# Side-chain choices in a minibinder against a nuclear transport factor 2 family protein

The target is a nuclear transport factor 2 family protein from Alphaproteobacteria.

Target sequence: MQMSVEENKQVVRDYFSASAVGDLARLDQLIADDATRWMIPSTPFSGVANKAEMMAAFEAVSGASDEPFGNEVEHITAEDNRVSVTATSYLKLRSGKVYANQYHFLFFVENGKITSIKEYFDTAHFNEIFTPEEMAKLG

Starting minibinder sequence: PSAAEEIEELIRKLARDNPQLADYANALLERIQEISGSVPEARLKALRDKLRRVSGKTAMYALFHFYAQ

All structures here are computed, and each change in binding is a model's prediction about the interface rather than a measurement.

## Around the target's C-terminal segment

The first variant carries p.Tyr67Phe in binder helix 4, where the tyrosine only grazes target Ala136 and Gly139. Binding after this substitution is predicted to be stronger, and the variant becomes the running best. Binder Phe67 makes a backbone-to-backbone hydrogen bond with target Gly139, and binder Arg31 gains a hydrogen bond to the backbone of target Ala136. Removing the hydroxyl may let the end of the target chain settle closer.

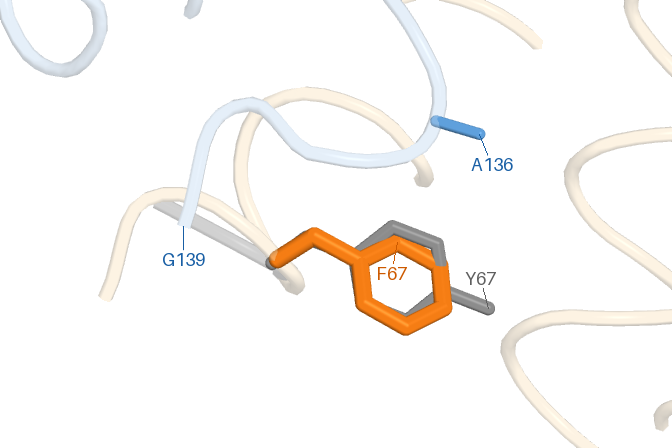
Binder p.Tyr67Phe, with the old side chain in gray, the new one in orange, and target Ala136 and Gly139 in blue. Each close-up shows one of several predicted models, with close polar atoms joined by dashes; the text goes by what most predictions agree on, which may be fewer bonds.

In binder helix 2, p.Tyr24Thr replaces a ring that lies against target Pro44, Phe45, Phe130, Thr131, Pro132 and Met135 and hydrogen-bonds to the Phe130 backbone. In the model, it appears to impair binding. Threonine reaches only target Pro132 and Met135, and the salt bridge from binder Lys57 to target Glu53 disappears. A short side chain probably cannot span both target loops.

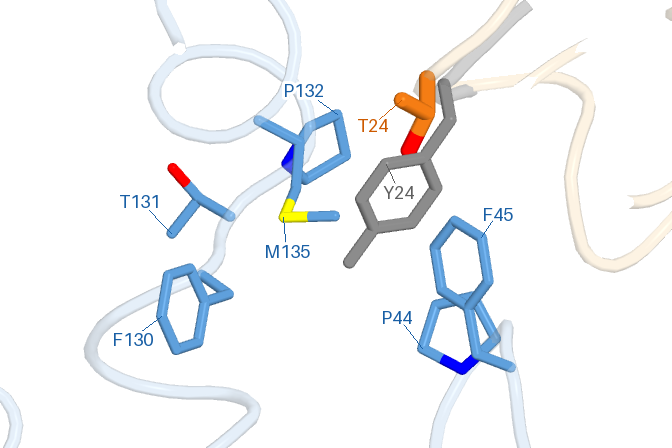
Binder p.Tyr24Thr with target Pro44, Phe45, Phe130, Thr131, Pro132 and Met135.

The substitution p.Arg31Leu changes the helix 2 arginine that hydrogen-bonds to the backbone of target Ala136. My guess, from the prediction, is that it greatly weakens binding. Leucine touches that alanine without the bond, although binder His65 gains one to target Glu59. The site may favor a long, positively charged side chain near the target's exposed backbone.

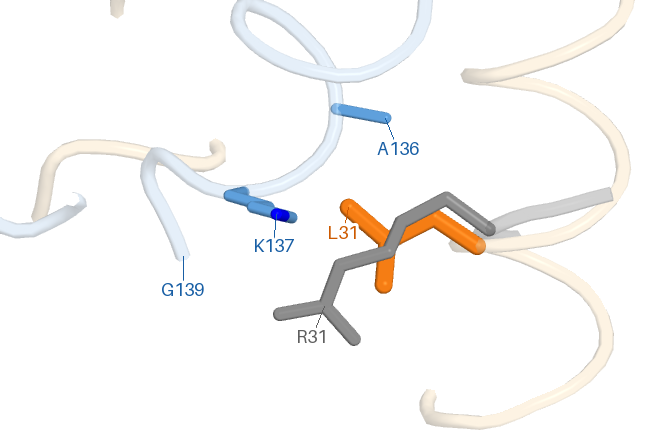
Binder p.Arg31Leu with target Ala136, Lys137 and Gly139.

## The contact faces of binder helices 2 and 4

In helix 4, p.Tyr61Lys replaces a ring resting on target Phe45, Glu53, Ala56, Ala57 and Ala60. Predicted binding after this substitution is much weaker than for the running best. The model cannot place the binder reliably, so there are no new contacts to interpret. A flexible, charged chain is presumably a poor cover for this largely nonpolar patch.

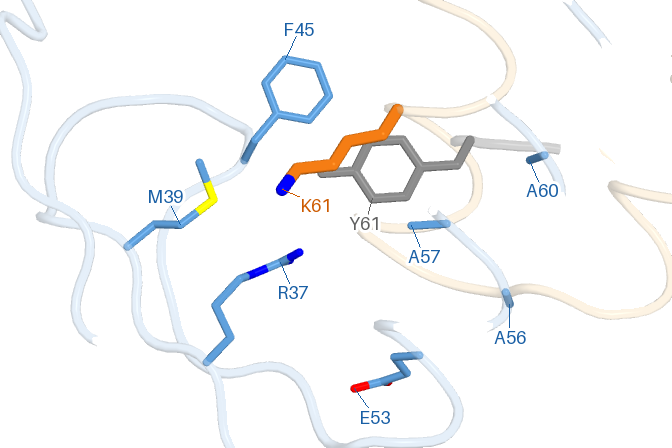
Binder p.Tyr61Lys with target residues including Phe45, Glu53, Ala56, Ala57 and Ala60.

Binder Leu28 in helix 2 contacts target Ala136, and p.Leu28Tyr puts an aromatic ring there. This appears to impair modelled binding. The tyrosine touches target Met135 as well as Ala136, and hydrogen bonds form elsewhere, but binder Leu21 loses contact with target Phe45 and binder Lys57 loses its bond to that residue's backbone. The extra bulk may shift the binder away from a better fit.

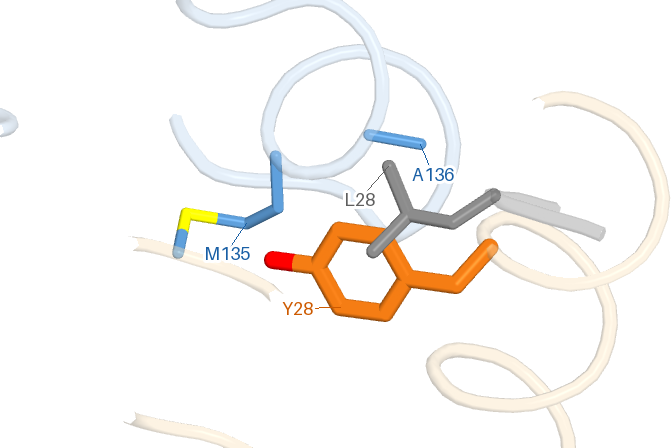
Binder p.Leu28Tyr with target Met135 and Ala136.

With p.Gln20Glu, a helix 2 residue that only brushes target Pro44 acquires a negative charge. Going by the model, my guess is that this weakens binding. Glutamate makes the same marginal contact, while binder Lys57 and Tyr61 both lose touch with target Glu53. The charge could be responsible, but the local contacts do not explain the result.

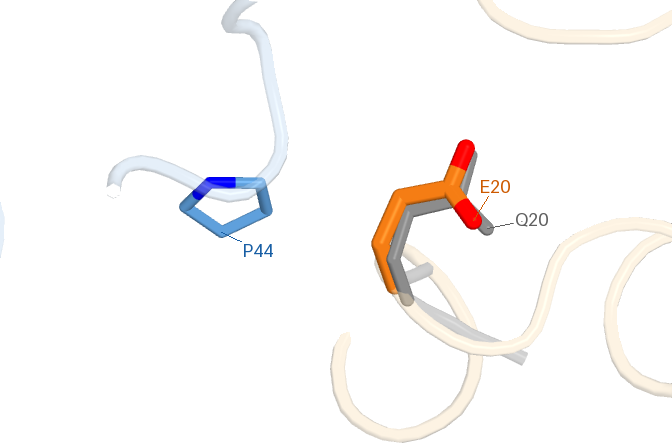
Binder p.Gln20Glu with target Pro44.

The substitution p.Tyr24Glu exchanges the ring between the target's Pro44 and Pro132 loops for an acidic side chain. Binding afterward is computed to be much weaker. No dependable binding arrangement emerges. As with threonine, the broad aromatic surface is gone, and burying a charge among prolines, phenylalanines and methionine probably adds a further cost.

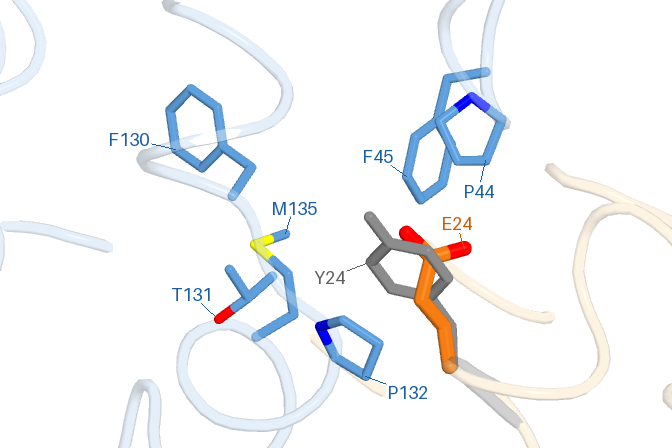
Binder p.Tyr24Glu, laid onto the earlier design's pose, with target Pro44, Phe45, Phe130, Thr131, Pro132 and Met135.

Next door, p.Asp23Phe replaces an aspartate that leans on target Pro132. It appears to impair predicted binding severely. The binder's placement becomes uncertain, leaving the cause open. Aromatic rings often stack well on proline, but this position may need something smaller or more polar.

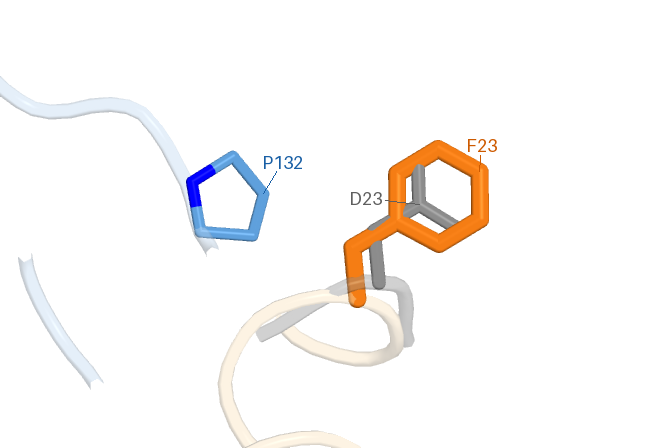
Binder p.Asp23Phe with target Pro132.

One helical turn along, p.Ala27Phe changes another binder residue touching target Pro132. My guess from the computed result is that it weakens binding. Phenylalanine keeps that contact and adds target Glu133 and Ala136. More contact need not mean a better fit: alanine may allow a close approach that the ring hinders.

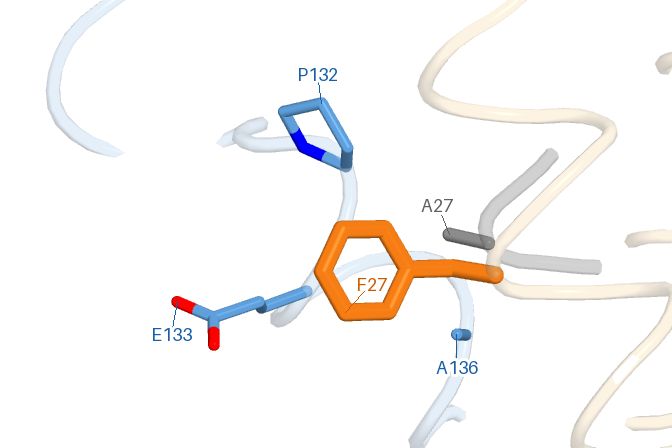
Binder p.Ala27Phe with target Pro132, Glu133 and Ala136.

## Aromatic positions on binder helix 4

The substitution p.Tyr61Met puts a flexible, nonpolar chain in place of the ring that covers target Phe45 and the target helix from Glu53 to Ala60. Binding after the change is predicted to be weaker. Methionine retains only target Ala57, and binder Lys57 loses both its salt bridge and its hydrogen bond to the target Phe45 backbone. Hydrophobicity alone seems unable to replace the ring's breadth.

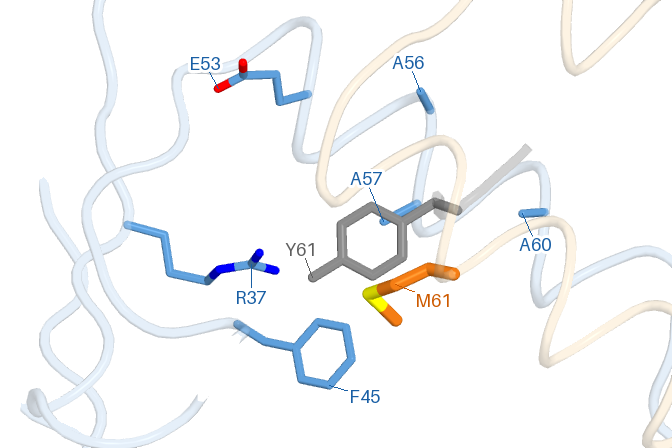
Binder p.Tyr61Met with target Arg37, Phe45, Glu53, Ala56, Ala57 and Ala60.

Over the same target patch, p.Tyr61Leu swaps the tyrosine for a branched aliphatic side chain. In the prediction, it appears to impair binding greatly. Leucine touches only target Ala56 and Ala57. Binder Lys50 gains a salt bridge to target Glu59, while binder Lys57 loses its own to target Glu53. Leucine is probably too short to link the target helix to target Phe45.

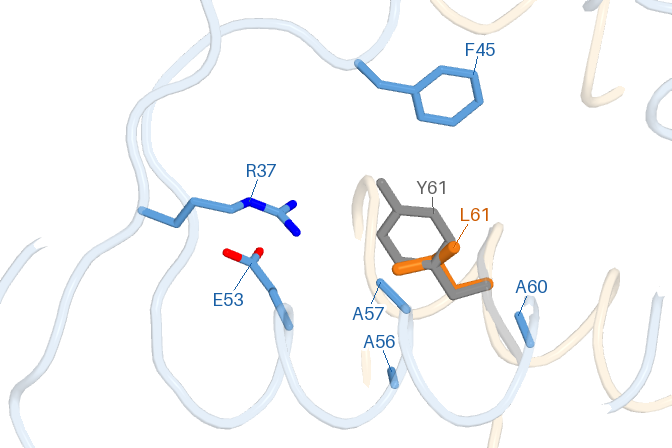
Binder p.Tyr61Leu with target Arg37, Phe45, Glu53, Ala56, Ala57 and Ala60.

Binder Phe67 bonds through its backbone to target Gly139, and p.Phe67Trp enlarges its ring. My guess, following the model, is that this weakens binding sharply. The backbone bond survives, but binder Arg31 loses its bond to target Ala136, and the salt bridge to target Glu53 breaks. Tryptophan and tyrosine both trail phenylalanine, suggesting that a smaller ring without polar groups fits best.

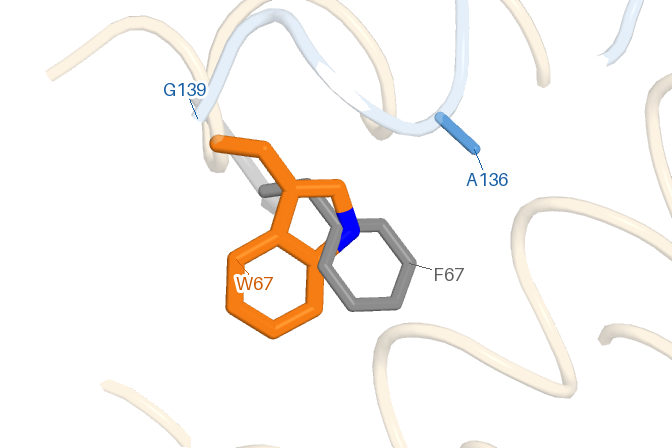
Binder p.Phe67Trp with target Ala136 and Gly139.

With p.Tyr61His, a smaller, more polar ring takes the tyrosine's place against target Phe45 and the nearby alanines. Modelled binding after this substitution is much weaker. The model finds no trustworthy position for the binder. Aromatic character by itself seems insufficient without tyrosine's reach and nonpolar area.

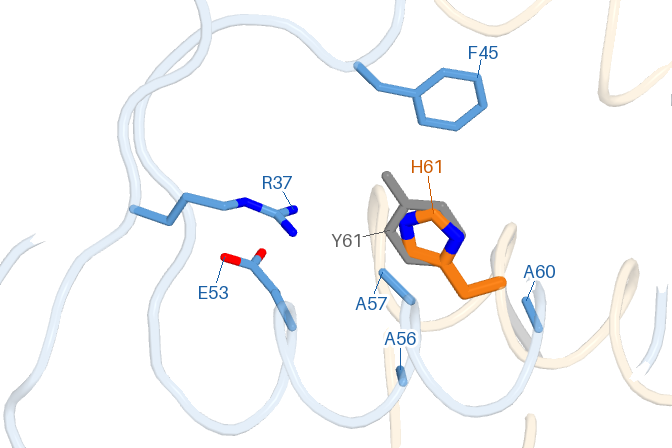
Binder p.Tyr61His with target Arg37, Phe45, Glu53, Ala56, Ala57 and Ala60.

The substitution p.Tyr61Gln offers a neutral amide to the surface that the tyrosine covers. It appears to impair computed binding severely. Again the arrangement of the complex is uncertain. Since glutamine is uncharged, the problem shared by the variants at this position is likely the loss of a large, flat ring.

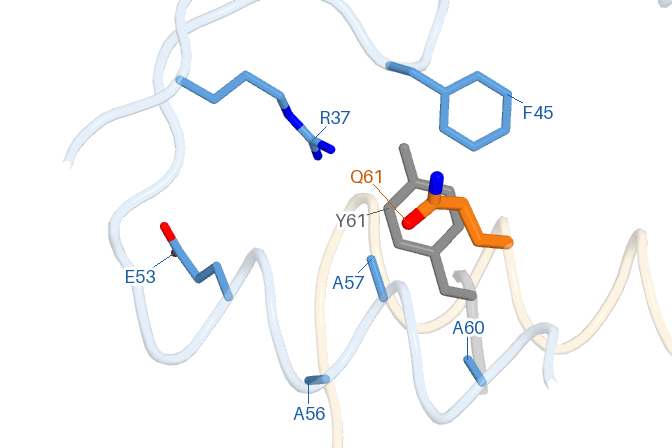
Binder p.Tyr61Gln with target Arg37, Phe45, Glu53, Ala56, Ala57 and Ala60.

## Binder helix 2 opposite target Ala136

The substitution p.Leu28Ser trades the leucine touching target Ala136 for a small polar residue. My guess, based on the prediction, is that it strengthens binding, and it joins p.Tyr67Phe in the running best. Serine scarcely reaches the alanine, but binder Arg31 and Phe67 now rest against it, and binder Ala68 meets target Leu138. Binder Arg31 gives up its hydrogen bond, and binder Lys57 its salt bridge. Taken with the tyrosine variant, this suggests that less bulk at position 28 lets neighboring residues close in.

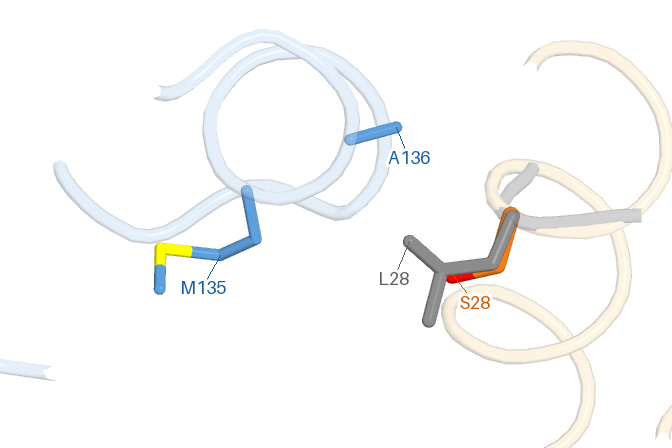
Binder p.Leu28Ser with target Met135 and Ala136.

In this running best, p.Arg31Val replaces an arginine that touches target Ala136 without a hydrogen bond. Binding after the substitution is expected to be much weaker. Valine touches the same residue, so the contacts do not account for the drop. As leucine also fares poorly, arginine's length or charge may matter more than any particular bond.

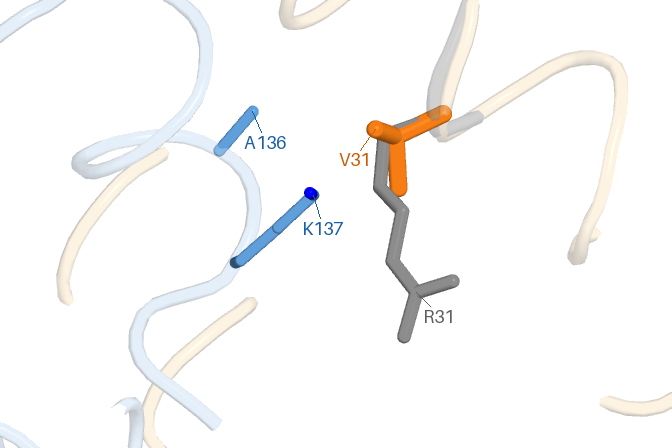
Binder p.Arg31Val with target Ala136 and Lys137.

## A binder loop and the rim near target Pro44

The substitution p.Val54Thr alters a binder loop residue that has no lasting contact with the target. It appears to improve predicted binding and is carried into the running best. Threonine makes no steady contact either, yet the salt bridge between binder Lys57 and target Glu53 returns. Exchanging a methyl for a hydroxyl may help position the neighboring helix 4, which would be an indirect effect.

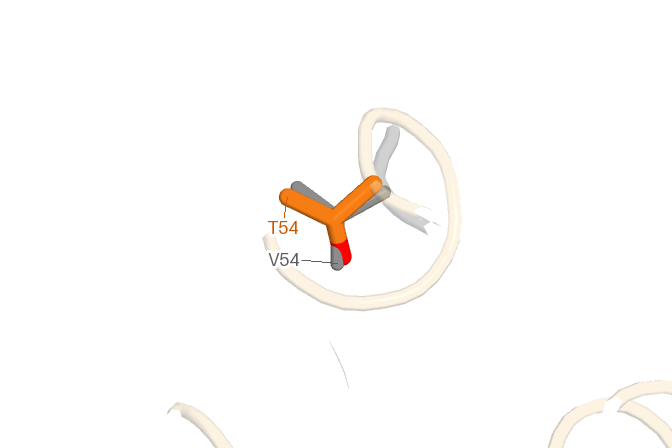
Binder p.Val54Thr, with no target residue near enough to be drawn.

In helix 2, p.Leu21Gln replaces a leucine nestled against target Pro44 and Phe45. My guess from the model is that it weakens binding. Glutamine keeps the Phe45 contact and hydrogen-bonds to the Pro44 backbone, but binder Asp23 loses target Pro132, and binder Lys57 and Tyr61 lose target Glu53. The new bond apparently does not repay the lost nonpolar fit and the changes elsewhere.

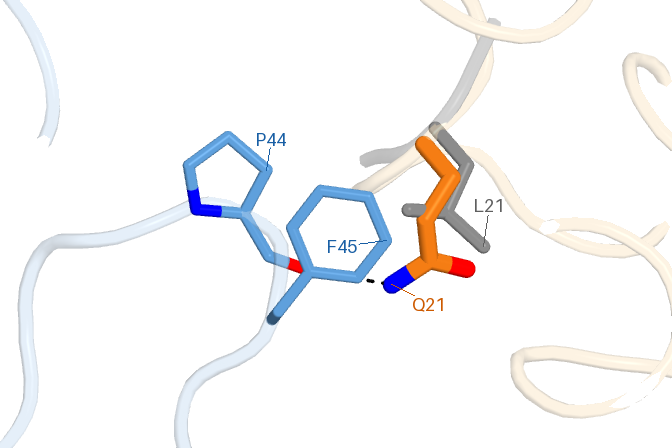
Binder p.Leu21Gln with target Pro44 and Phe45.

## The whole interface

The best design overall combines p.Tyr67Phe, p.Leu28Ser and p.Val54Thr. It is predicted to bind far better than the starting design, and its interface is modelled with confidence.

Final minibinder sequence: PSAAEEIEELIRKLARDNPQLADYANASLERIQEISGSVPEARLKALRDKLRRTSGKTAMYALFHFFAQ

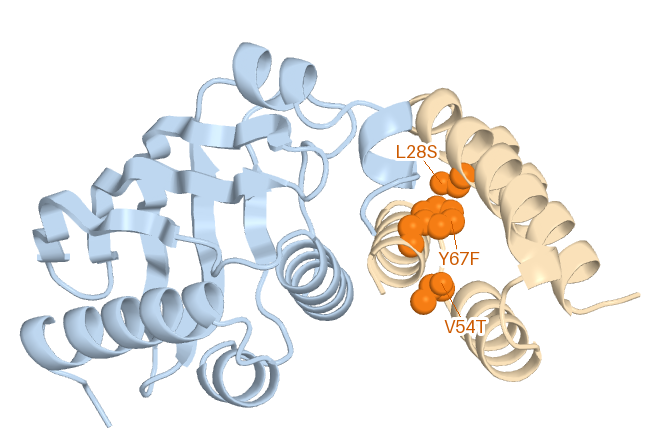
The final complex, with the target in pale blue, the binder in pale orange, and the side chains that differ from the start as orange spheres.

The predictions favor a binder anchored by tyrosines on either side of target Phe45. Binder Tyr24 spans the target's Pro44 and Pro132 loops and bonds to the backbone of target Phe130, while binder Tyr61 covers the alanine-rich target helix. Nonpolar binder Leu21 supports this core. Binder Phe64 also touches target Phe45, and binder Lys57 pairs with target Glu53, although neither is varied here.

Toward the target's C-terminus, the model prefers small residues at binder positions 27 and 28, aspartate at 23, arginine at 31 and phenylalanine at 67. Away from direct contact, it prefers threonine to valine at binder position 54. The predictions argue against replacing either anchoring tyrosine, adding bulk at binder positions 23, 27, 28 or 67, putting a shorter aliphatic residue at 31, or introducing an acid at 20 or an amide at 21.